How does a small protein grip a surface made largely of loops, where acidic side chains, exposed backbone and aromatic rings lie close together? Polar groups that give up water need new partners, while nonpolar ones need a close fit. That is the problem posed by this C1q domain-containing protein from Clupeoidei.

Target sequence: MMSLALEETVTSLEVRLRASEKTVEDQRGIIKELKEKQAEQAAVLKELKKEQEERRVSFSASLRELGDAGSMGPDEEESTLIYQHVITNIGGAYNPNTGVFKAPVKGVYQFTVFALGQGHGSTGTGVCLHRNGEHVVTAWSRQPSDRVSASNGTSLLLEEGDEVCVKLWPNSWVYDNDNHLTTFSGHLLFPM

Starting minibinder: SDKPWVVDFTFYQPDFVDGKLRPNVYTYYRSEEPSEEKILKLFERAKEVANGPFLKVKVYKRN

Modelled complex:
């Protein structure tokens, strides 16, 4: 009678132990799956952070240094305009000593030019955007007097090391002073 | 830069934007150091559009 009661207790404990061992094994499987998912999520997050850092390319510059006022041109020849006053230059891809933007990564970039000039009967206000020495877009206008504004912009797919600059439009002029009236700007939209 | 030479002609004239009298600069870029003949030619261009007396010229090289 006591021996039978002991056998029943031992059997009940054995059943509970096996059930607990199965639960632990199932939990170990779940933990393994969660660790794998966590590793996948960490890899995705690392890649997203890398892509975000590559997007840090943005510049804007105006033509004249602070304290200066004046025009560039008119001239029959194209001239690269050196926008000397840096408003922003995140990523350092614009060089204010040469007037050249150099793409640090392959990607799609946005560029914008704004020009102001004095009105004149035969001299316009205009600039043009160049990529690797090739004309891309022109901003040009002419009024007989008063003030003239011209602007344009474009998106460009650039390879790493491609150069973008702005040239004075032939027989035209642009003006700037401390009000930053004539500007060149660009930024990376997305790397490719 | 492909045109590292700078020629600045400064005139004292009313600013066409705000009308204030100040030094106003007319700037030209060149690929080579400009000769005296070339500087005089550029000066005549600047004079055609200037609206006041000439103050000075400066010629210098930039990168």
């Amino acid at each position: 009678m006591m021996s039978l009661a002991l056998e029943e207790t031992v059997t009940s404990l054995e059943v509970r132990l096996r059930a607990s061992e199965k639960t632990v094994e199932d939990q170990r499987g779940i933990i393994k799956e969660l660790k794998e998912k966590q590793a996948e999520q960490a890899a995705v997050l690392k890649e997203l952070k890398k892509e975000q850092e590559e997007r840090r390319v943005s510049f804007s510059a105006s033509l004249r240094e602070l304290g200066d006022a004046g025009s560039m041109g008119p001239d029959e020849e194209e001239s690269t305009l050196i926008y000397q006053h840096v408003i922003t230059n995140i990523g350092g891809a614009y060089n204010p000593n040469t007037g050249v933007f150099k793409a640090p990564v392959k990607g799609v970039y946005q560029f914008t030019v704004f020009a102001l000039g004095q009105g004149h009967g035969s001299t316009g206000t205009g600039v043009c955007l160049h990529r690797n020495g090739e004309h891309v877009v022109t901003a040009w206008s002419r009024q007989p007097s008063d003030r003239v504004s011209a602007s344009n912009g474009t998106s460009l797919l650039l390879e790493e090391g491609d150069e973008v600059c702005v040239k004075l439009w032939p027989n035209s002029w642009v003006y700037d002073n401390d009000n930053h009236l004539t500007t060149f700007s660009g930024h990376l939209l997305f790397p490719m | 830069s492909d045109k590292p030479w700078v020629v600045d002609f400064t005139f004292y004239q009313p600013d066409f934007v705000d009308g204030k009298l100040r030094p106003n600069v007319y700037t030209y870029y060149r690929s080579e150091e400009p000769s005296e003949e070339k500087i005089l030619k550029l000066f005549e261009r600047a004079k055609e559009v200037a609206n006041g007396p000439f103050l000075k010229v400066k010629v210098y090289k930039r990168n």

Every structure here is computed, and every outcome reflects a model's rating of the interface rather than a measurement. Each mutant is made from the parent, the best design so far, and replaces it only by scoring above it. Residues cited with numbers up to 63 are the binder's; all higher numbers are the target's.

What does S1R+F16E+N24Y do? The binder's loop residue Phe16 rests against the target's Gly117, Gln118, Arg147 and Tyr175, while Ser1 and Asn24 only graze the surface.

Prediction: The mutant scores below the parent, with no reliable placement on the target. Burying a charge at 16 may be costly, though three swaps share the result.

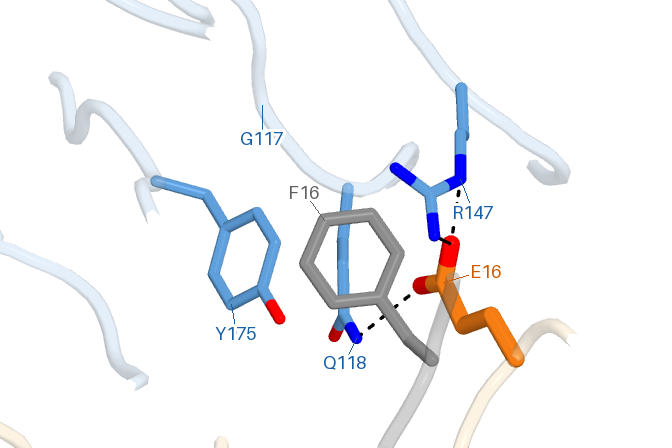
F16E beside Gly117, Gln118, Arg147 and Tyr175, with the old side chain gray, the new one orange and target residues blue. The close-ups each come from a single predicted structure, whose polar contacts are dashed; some don't hold up in repeat predictions, and the text doesn't count them.

What about F16S alone, putting a small hydroxyl-bearing side chain against that same patch?

Prediction: Predicted binding is reduced, and the arrangement is again uncertain. The patch probably favors nonpolar bulk.

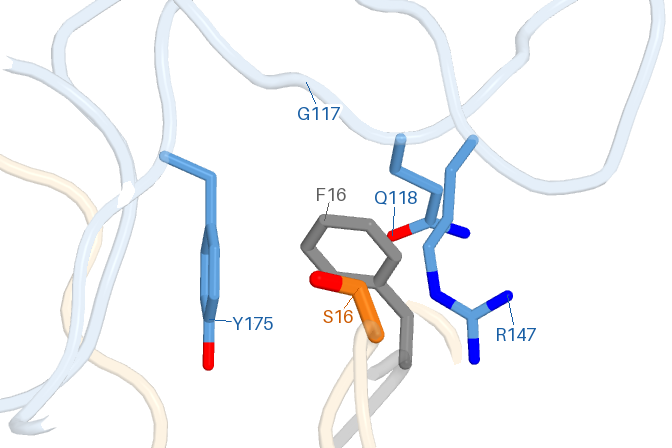
F16S with target Gly117, Gln118, Arg147 and Tyr175.

How does D15S+R22Q fare? Asp15, on the binder's first strand, hydrogen-bonds to Tyr175; Arg22, on the second, brushes Ala69.

Prediction: It scores about level with the parent. Ser15 loses the bond and Gln22 makes only glancing contact, so that bond seems dispensable here.

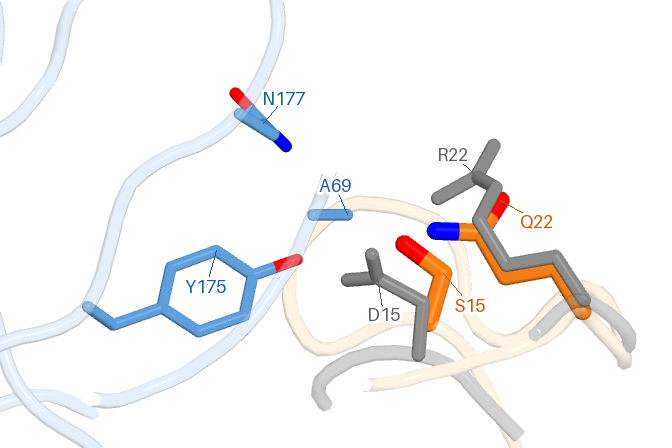
D15S+R22Q with target Ala69, Tyr175 and Asn177.

What follows from V25I+K38M+V49Y? Val25, on the second strand, touches Arg64 and pairs its backbone with Ala69 and Ser71. In the helix, Val49 meets Trp173, while Lys38 has no lasting target contact.

Prediction: The mutant comes out ahead and becomes the parent. Ile25 keeps the pairing and reaches Asp68. Tyr49 lies against Pro74, His120 and Trp173 and hydrogen-bonds to Thr123, while the binder's Arg45 gains a bond to Pro74's backbone. Met38 stays unengaged. Fuller packing probably helps, but no swap is isolated.

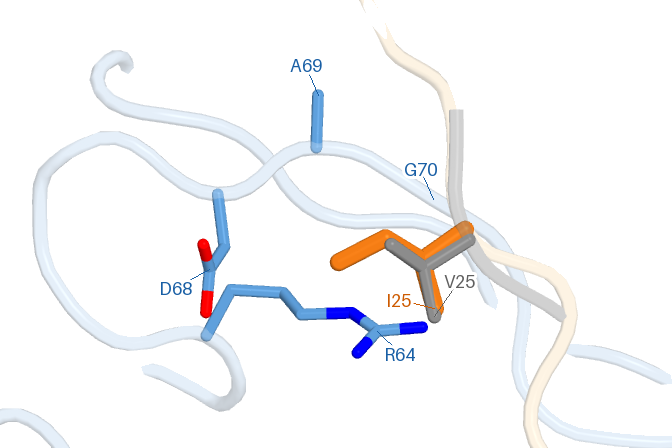
V25I with target Arg64, Asp68, Ala69 and Gly70.

And T27V+R45K? Thr27 hydrogen-bonds to Arg64, touches Met72 and pairs its backbone with Ser71 and Gly73; the helix's Arg45 bonds to Pro74.

Prediction: The pair is predicted to weaken binding greatly, and no dependable complex emerges. Valine lacks threonine's hydroxyl and lysine lacks arginine's broad hydrogen-bonding head; either loss could matter.

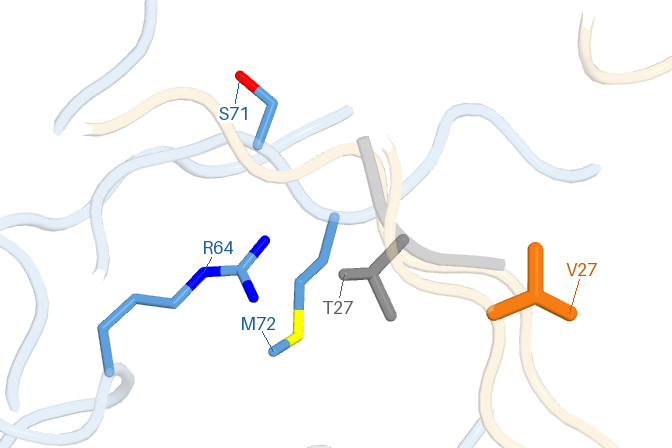
T27V overlaid on the parent's pose, with target Arg64, Ser71 and Met72.

What happens with F16L, which trades the ring lying on Gly117, Gln118, Arg147 and Tyr175 for a branched hydrocarbon?

Prediction: Predicted binding is improved, and Leu16 is carried forward. It packs against the latter three, and its backbone now bonds to Tyr175 as well as Arg147. The binder's Val17 releases those two residues, while Arg22 engages Gly67 and Ala69. A smaller nonpolar group may let the loop settle differently.

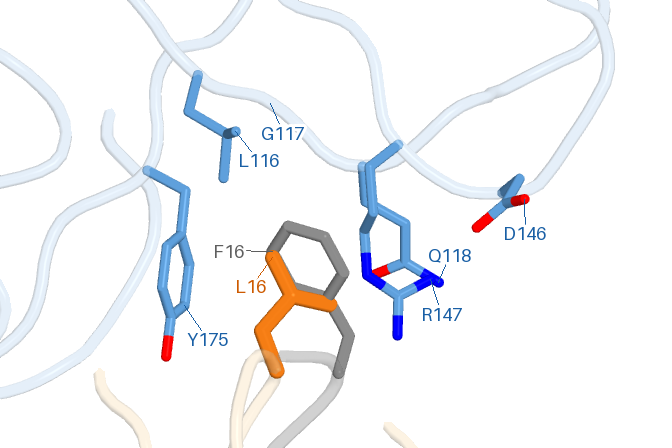
F16L with target Gln118, Arg147, Tyr175 and their neighbors.

How does L16M, an unbranched alternative, compare against Gln118, Arg147 and Tyr175?

Prediction: Modelled binding is essentially unchanged, so leucine stays. Met16 regains Gly117 but loses the backbone bond to Tyr175, and Val17 leaves Leu181. Several sizeable nonpolar shapes apparently fit.

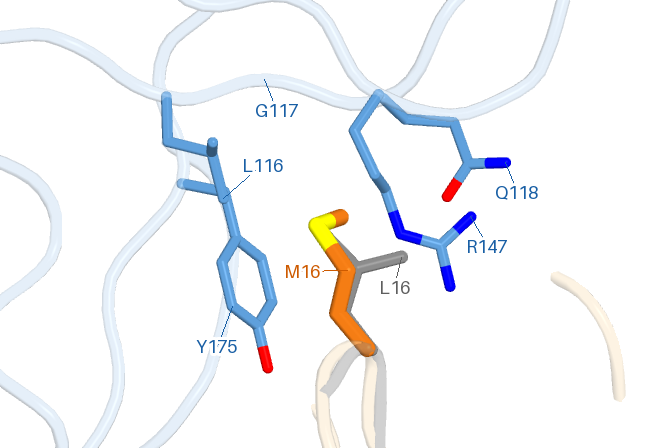
L16M with target Leu116, Gly117, Gln118, Arg147 and Tyr175.

What of K3E+Y28A? Lys3, in a loop, touches Ser79, and Tyr28, on the second strand, covers Gly73.

Prediction: This mutant comes out behind. Glu3 keeps Ser79 and bonds to Thr80's backbone but sits near the like-charged Glu77; Ala28 loses contact. Repulsion, lost packing or both could be responsible.

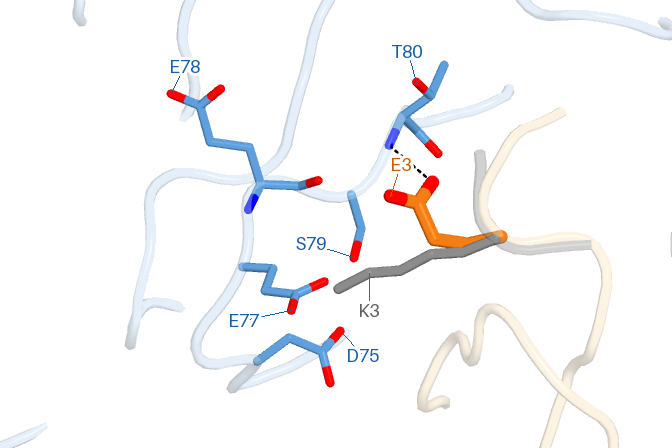
K3E with target Asp75, Glu77, Glu78, Ser79 and Thr80.

Where does D15E+Y28E land? Asp15 now bonds to both Tyr175 and Asn177, and Tyr28 still lies over Gly73.

Prediction: It scores far below the parent and cannot be placed reliably. An acid at 28 may be unwelcome near the target's Asp75, though the longer side chain at 15 could contribute.

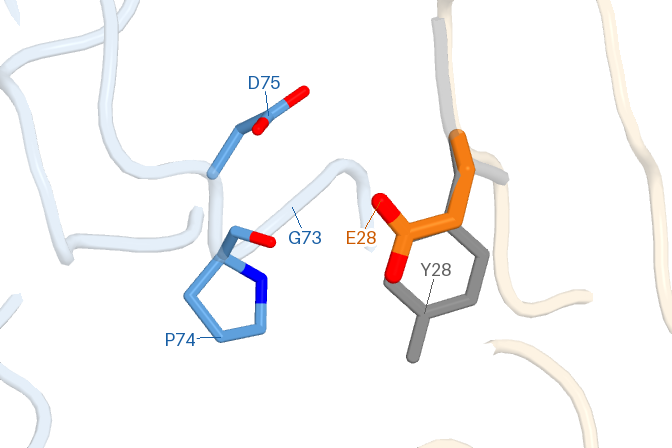
Y28E overlaid on the parent's pose, with target Gly73, Pro74 and Asp75.

What does Y26R do on the second strand, where Tyr26 leans on Ser71?

Prediction: The two designs roughly tie. Arg26 bonds to Gly73's backbone and lies against Trp173, but Arg45 loses its bond to Pro74, so gains and losses may cancel.

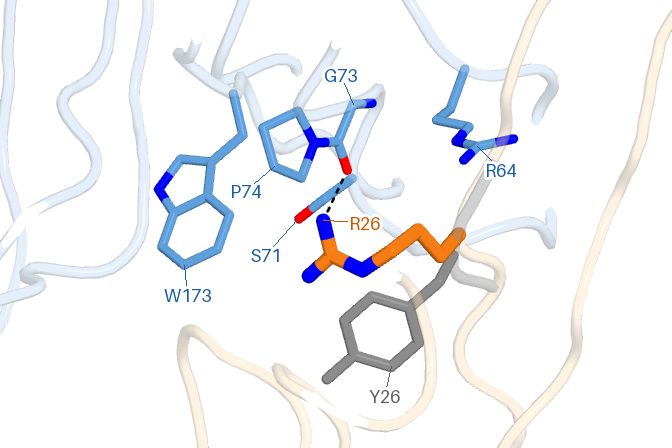
Y26R with target Ser71, Gly73, Pro74 and Trp173.

How about D15A+L16Q+Y28T? Asp15 bonds to Tyr175 and Asn177, Leu16 fills the patch beside Arg147, and Tyr28 covers Gly73.

Prediction: Predicted binding is sharply reduced. Ala15 disengages, Gln16 only skims Arg147 and Thr28 scarcely reaches Asp75; Val17 and Arg22 also lose contacts. Several footholds seem to loosen together.

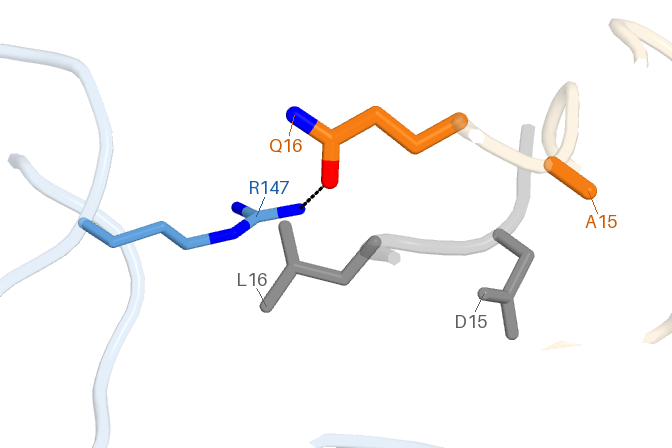
D15A+L16Q with target Arg147, the parent overlaid on the mutant's pose.

What does R22Q do alone, now that Arg22 bonds to Gly67's backbone and rests on Ala69?

Prediction: It comes out behind the parent. Gln22 loses the bond and merely brushes Ala69. The swap may have been tolerated earlier because arginine then had little contact to lose.

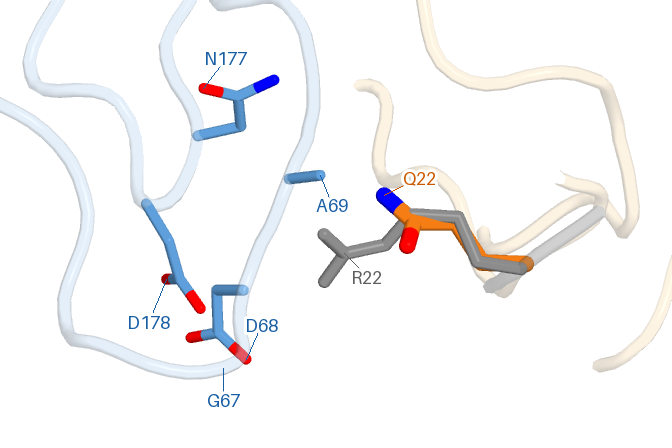
R22Q with target Gly67, Asp68, Ala69 and Asp178.

And R22Y, offering Gly67 and Ala69 an aromatic ring in place of arginine?

Prediction: The mutant scores far below the parent. Tyr22 keeps both interactions, so the contacts do not explain the drop. Losing a positive charge near the target's Asp68 and Asp178 is one possibility.

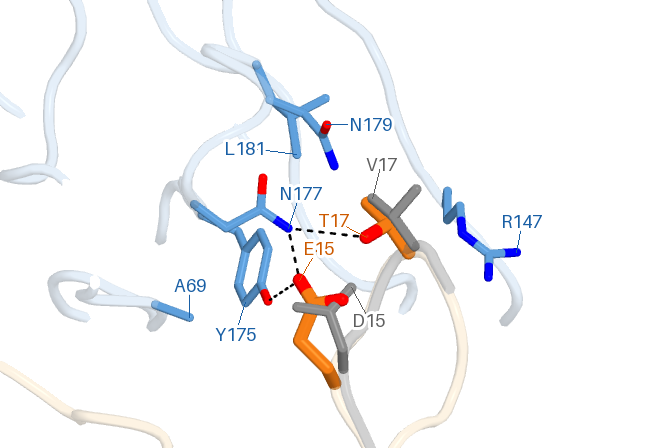
D15E+V17T with target Tyr175, Asn177 and Leu181.

That substitution can be set beside another question: what does D15E+V17T+R45S do? Asp15 bonds to Tyr175 and Asn177, the loop's Val17 touches Leu181, and Arg45 holds Pro74.

Prediction: These swaps are predicted to weaken binding. Glu15 and Thr17 both bond to Asn177, and Thr17 keeps Leu181, but the bond from position 15 to Tyr175 goes and Ser45 reaches nothing. The losses apparently outweigh the gain.

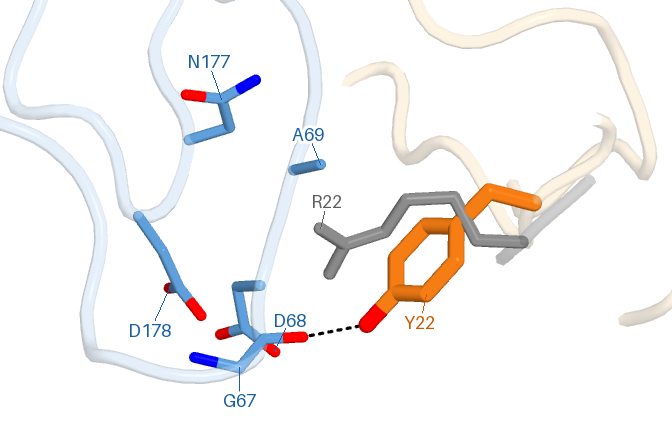
R22Y with target Gly67, Asp68, Ala69 and Asp178.

What comes of Q13E+L16P+Y49V? Gln13, on the first strand, has no stable target partner; Leu16 meets Gln118, Arg147 and Tyr175; Tyr49 spans Pro74, His120 and Trp173.

Prediction: It comes out far behind, despite new polar links from the binder's Arg30 and Asn51. Glu13 stays unengaged and Val49 keeps the same neighbors with less bulk. Pro16, lacking a backbone NH, loses the Tyr175 bond, along with packing against Arg147. A stiffened loop may share the blame with the missing ring.

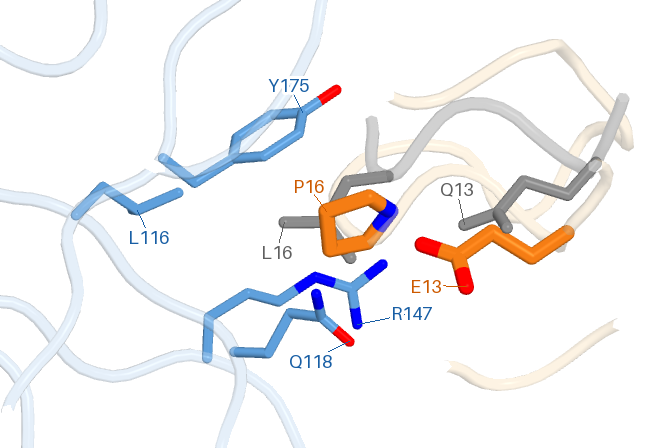
Q13E+L16P with target Leu116, Gln118, Arg147 and Tyr175.

How does K3H+Y26R+T27I fare? Lys3 touches Ser79, Tyr26 touches Ser71, and Thr27 bonds to Arg64.

Prediction: Predicted binding is greatly reduced, with no trustworthy placement. Y26R alone is neutral, so suspicion falls on the other swaps or the combination. Both mutants lacking Thr27's hydroxyl fare badly, though neither isolates it.

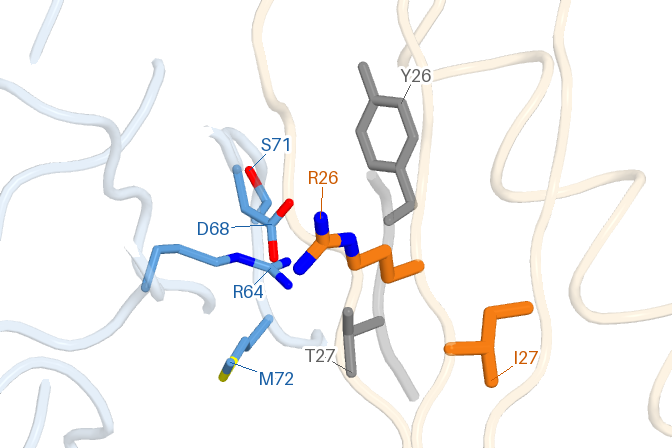
Y26R+T27I overlaid on the parent's pose, with target Arg64, Asp68, Ser71 and Met72.

What about F9V+N24Q? Phe9, on the first strand, makes no lasting target contact; Asn24, on the second, grazes Ala69, Gly70 and Tyr175.

Prediction: The mutant scores above the parent and replaces it. Gln24 hydrogen-bonds to Tyr175 and packs against it, while Arg22 releases Gly67 and Ala69. The amide's longer reach is a plausible cause, although Val9, still off the interface, could act indirectly.

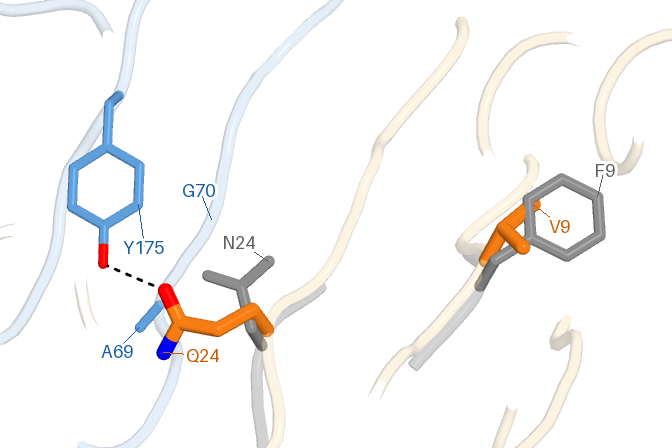
F9V+N24Q with target Ala69, Gly70 and Tyr175.

What does N63I do at the binder's tail, where Asn63 lies against Asn97?

Prediction: Computed binding is about the same, and Asn63 stays. Ile63 touches Thr98 instead, probably exchanging one peripheral contact for another.

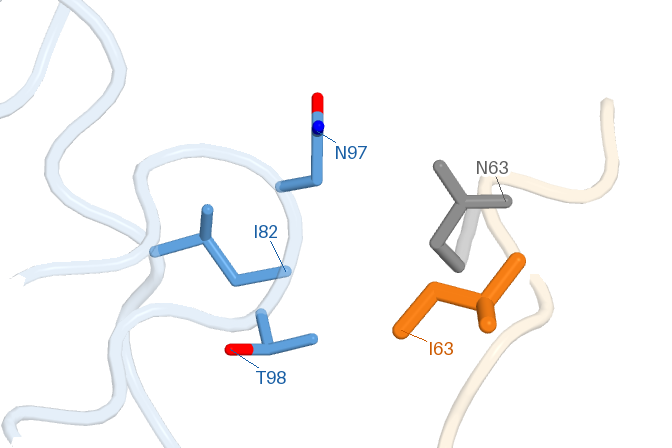
N63I with target Ile82, Asn97 and Thr98.

The best design carries F9V+F16L+N24Q+V25I+K38M+V49Y and scores far above the start, with a confidently predicted interface.

Its sequence: SDKPWVVDVTFYQPDLVDGKLRPQIYTYYRSEEPSEEMILKLFERAKEYANGPFLKVKVYKRN

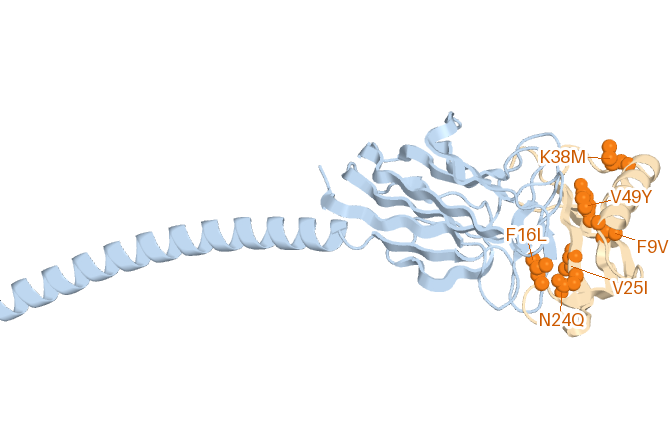
The whole complex, with the target pale blue, the binder pale orange and side chains that differ from the start as orange spheres.

What, then, does this target want? The predictions favor a binder strand whose backbone at 25 and 27 pairs with the target's Ala69, Ser71 and Gly73, with Thr27 offering a hydroxyl to Arg64. The clearest side-chain preference is for nonpolar bulk at 16, especially leucine or methionine. Gln24 against Tyr175, Ile25 beside Arg64 and Tyr49 against Trp173 are also favored, though each arrives with other swaps. Around them, Tyr28 covers Gly73 and Pro74, and Lys3, Arg30 and Arg45 complement the target's acidic run from Asp75 to Glu77.

The predictions disfavor serine at 16 and, as single swaps, glutamine or tyrosine at 22. Combined swaps suggest also avoiding other polar residues or proline at 16, loss of the hydroxyl at 27 or the arginine at 45, and acids facing the target's acidic loop.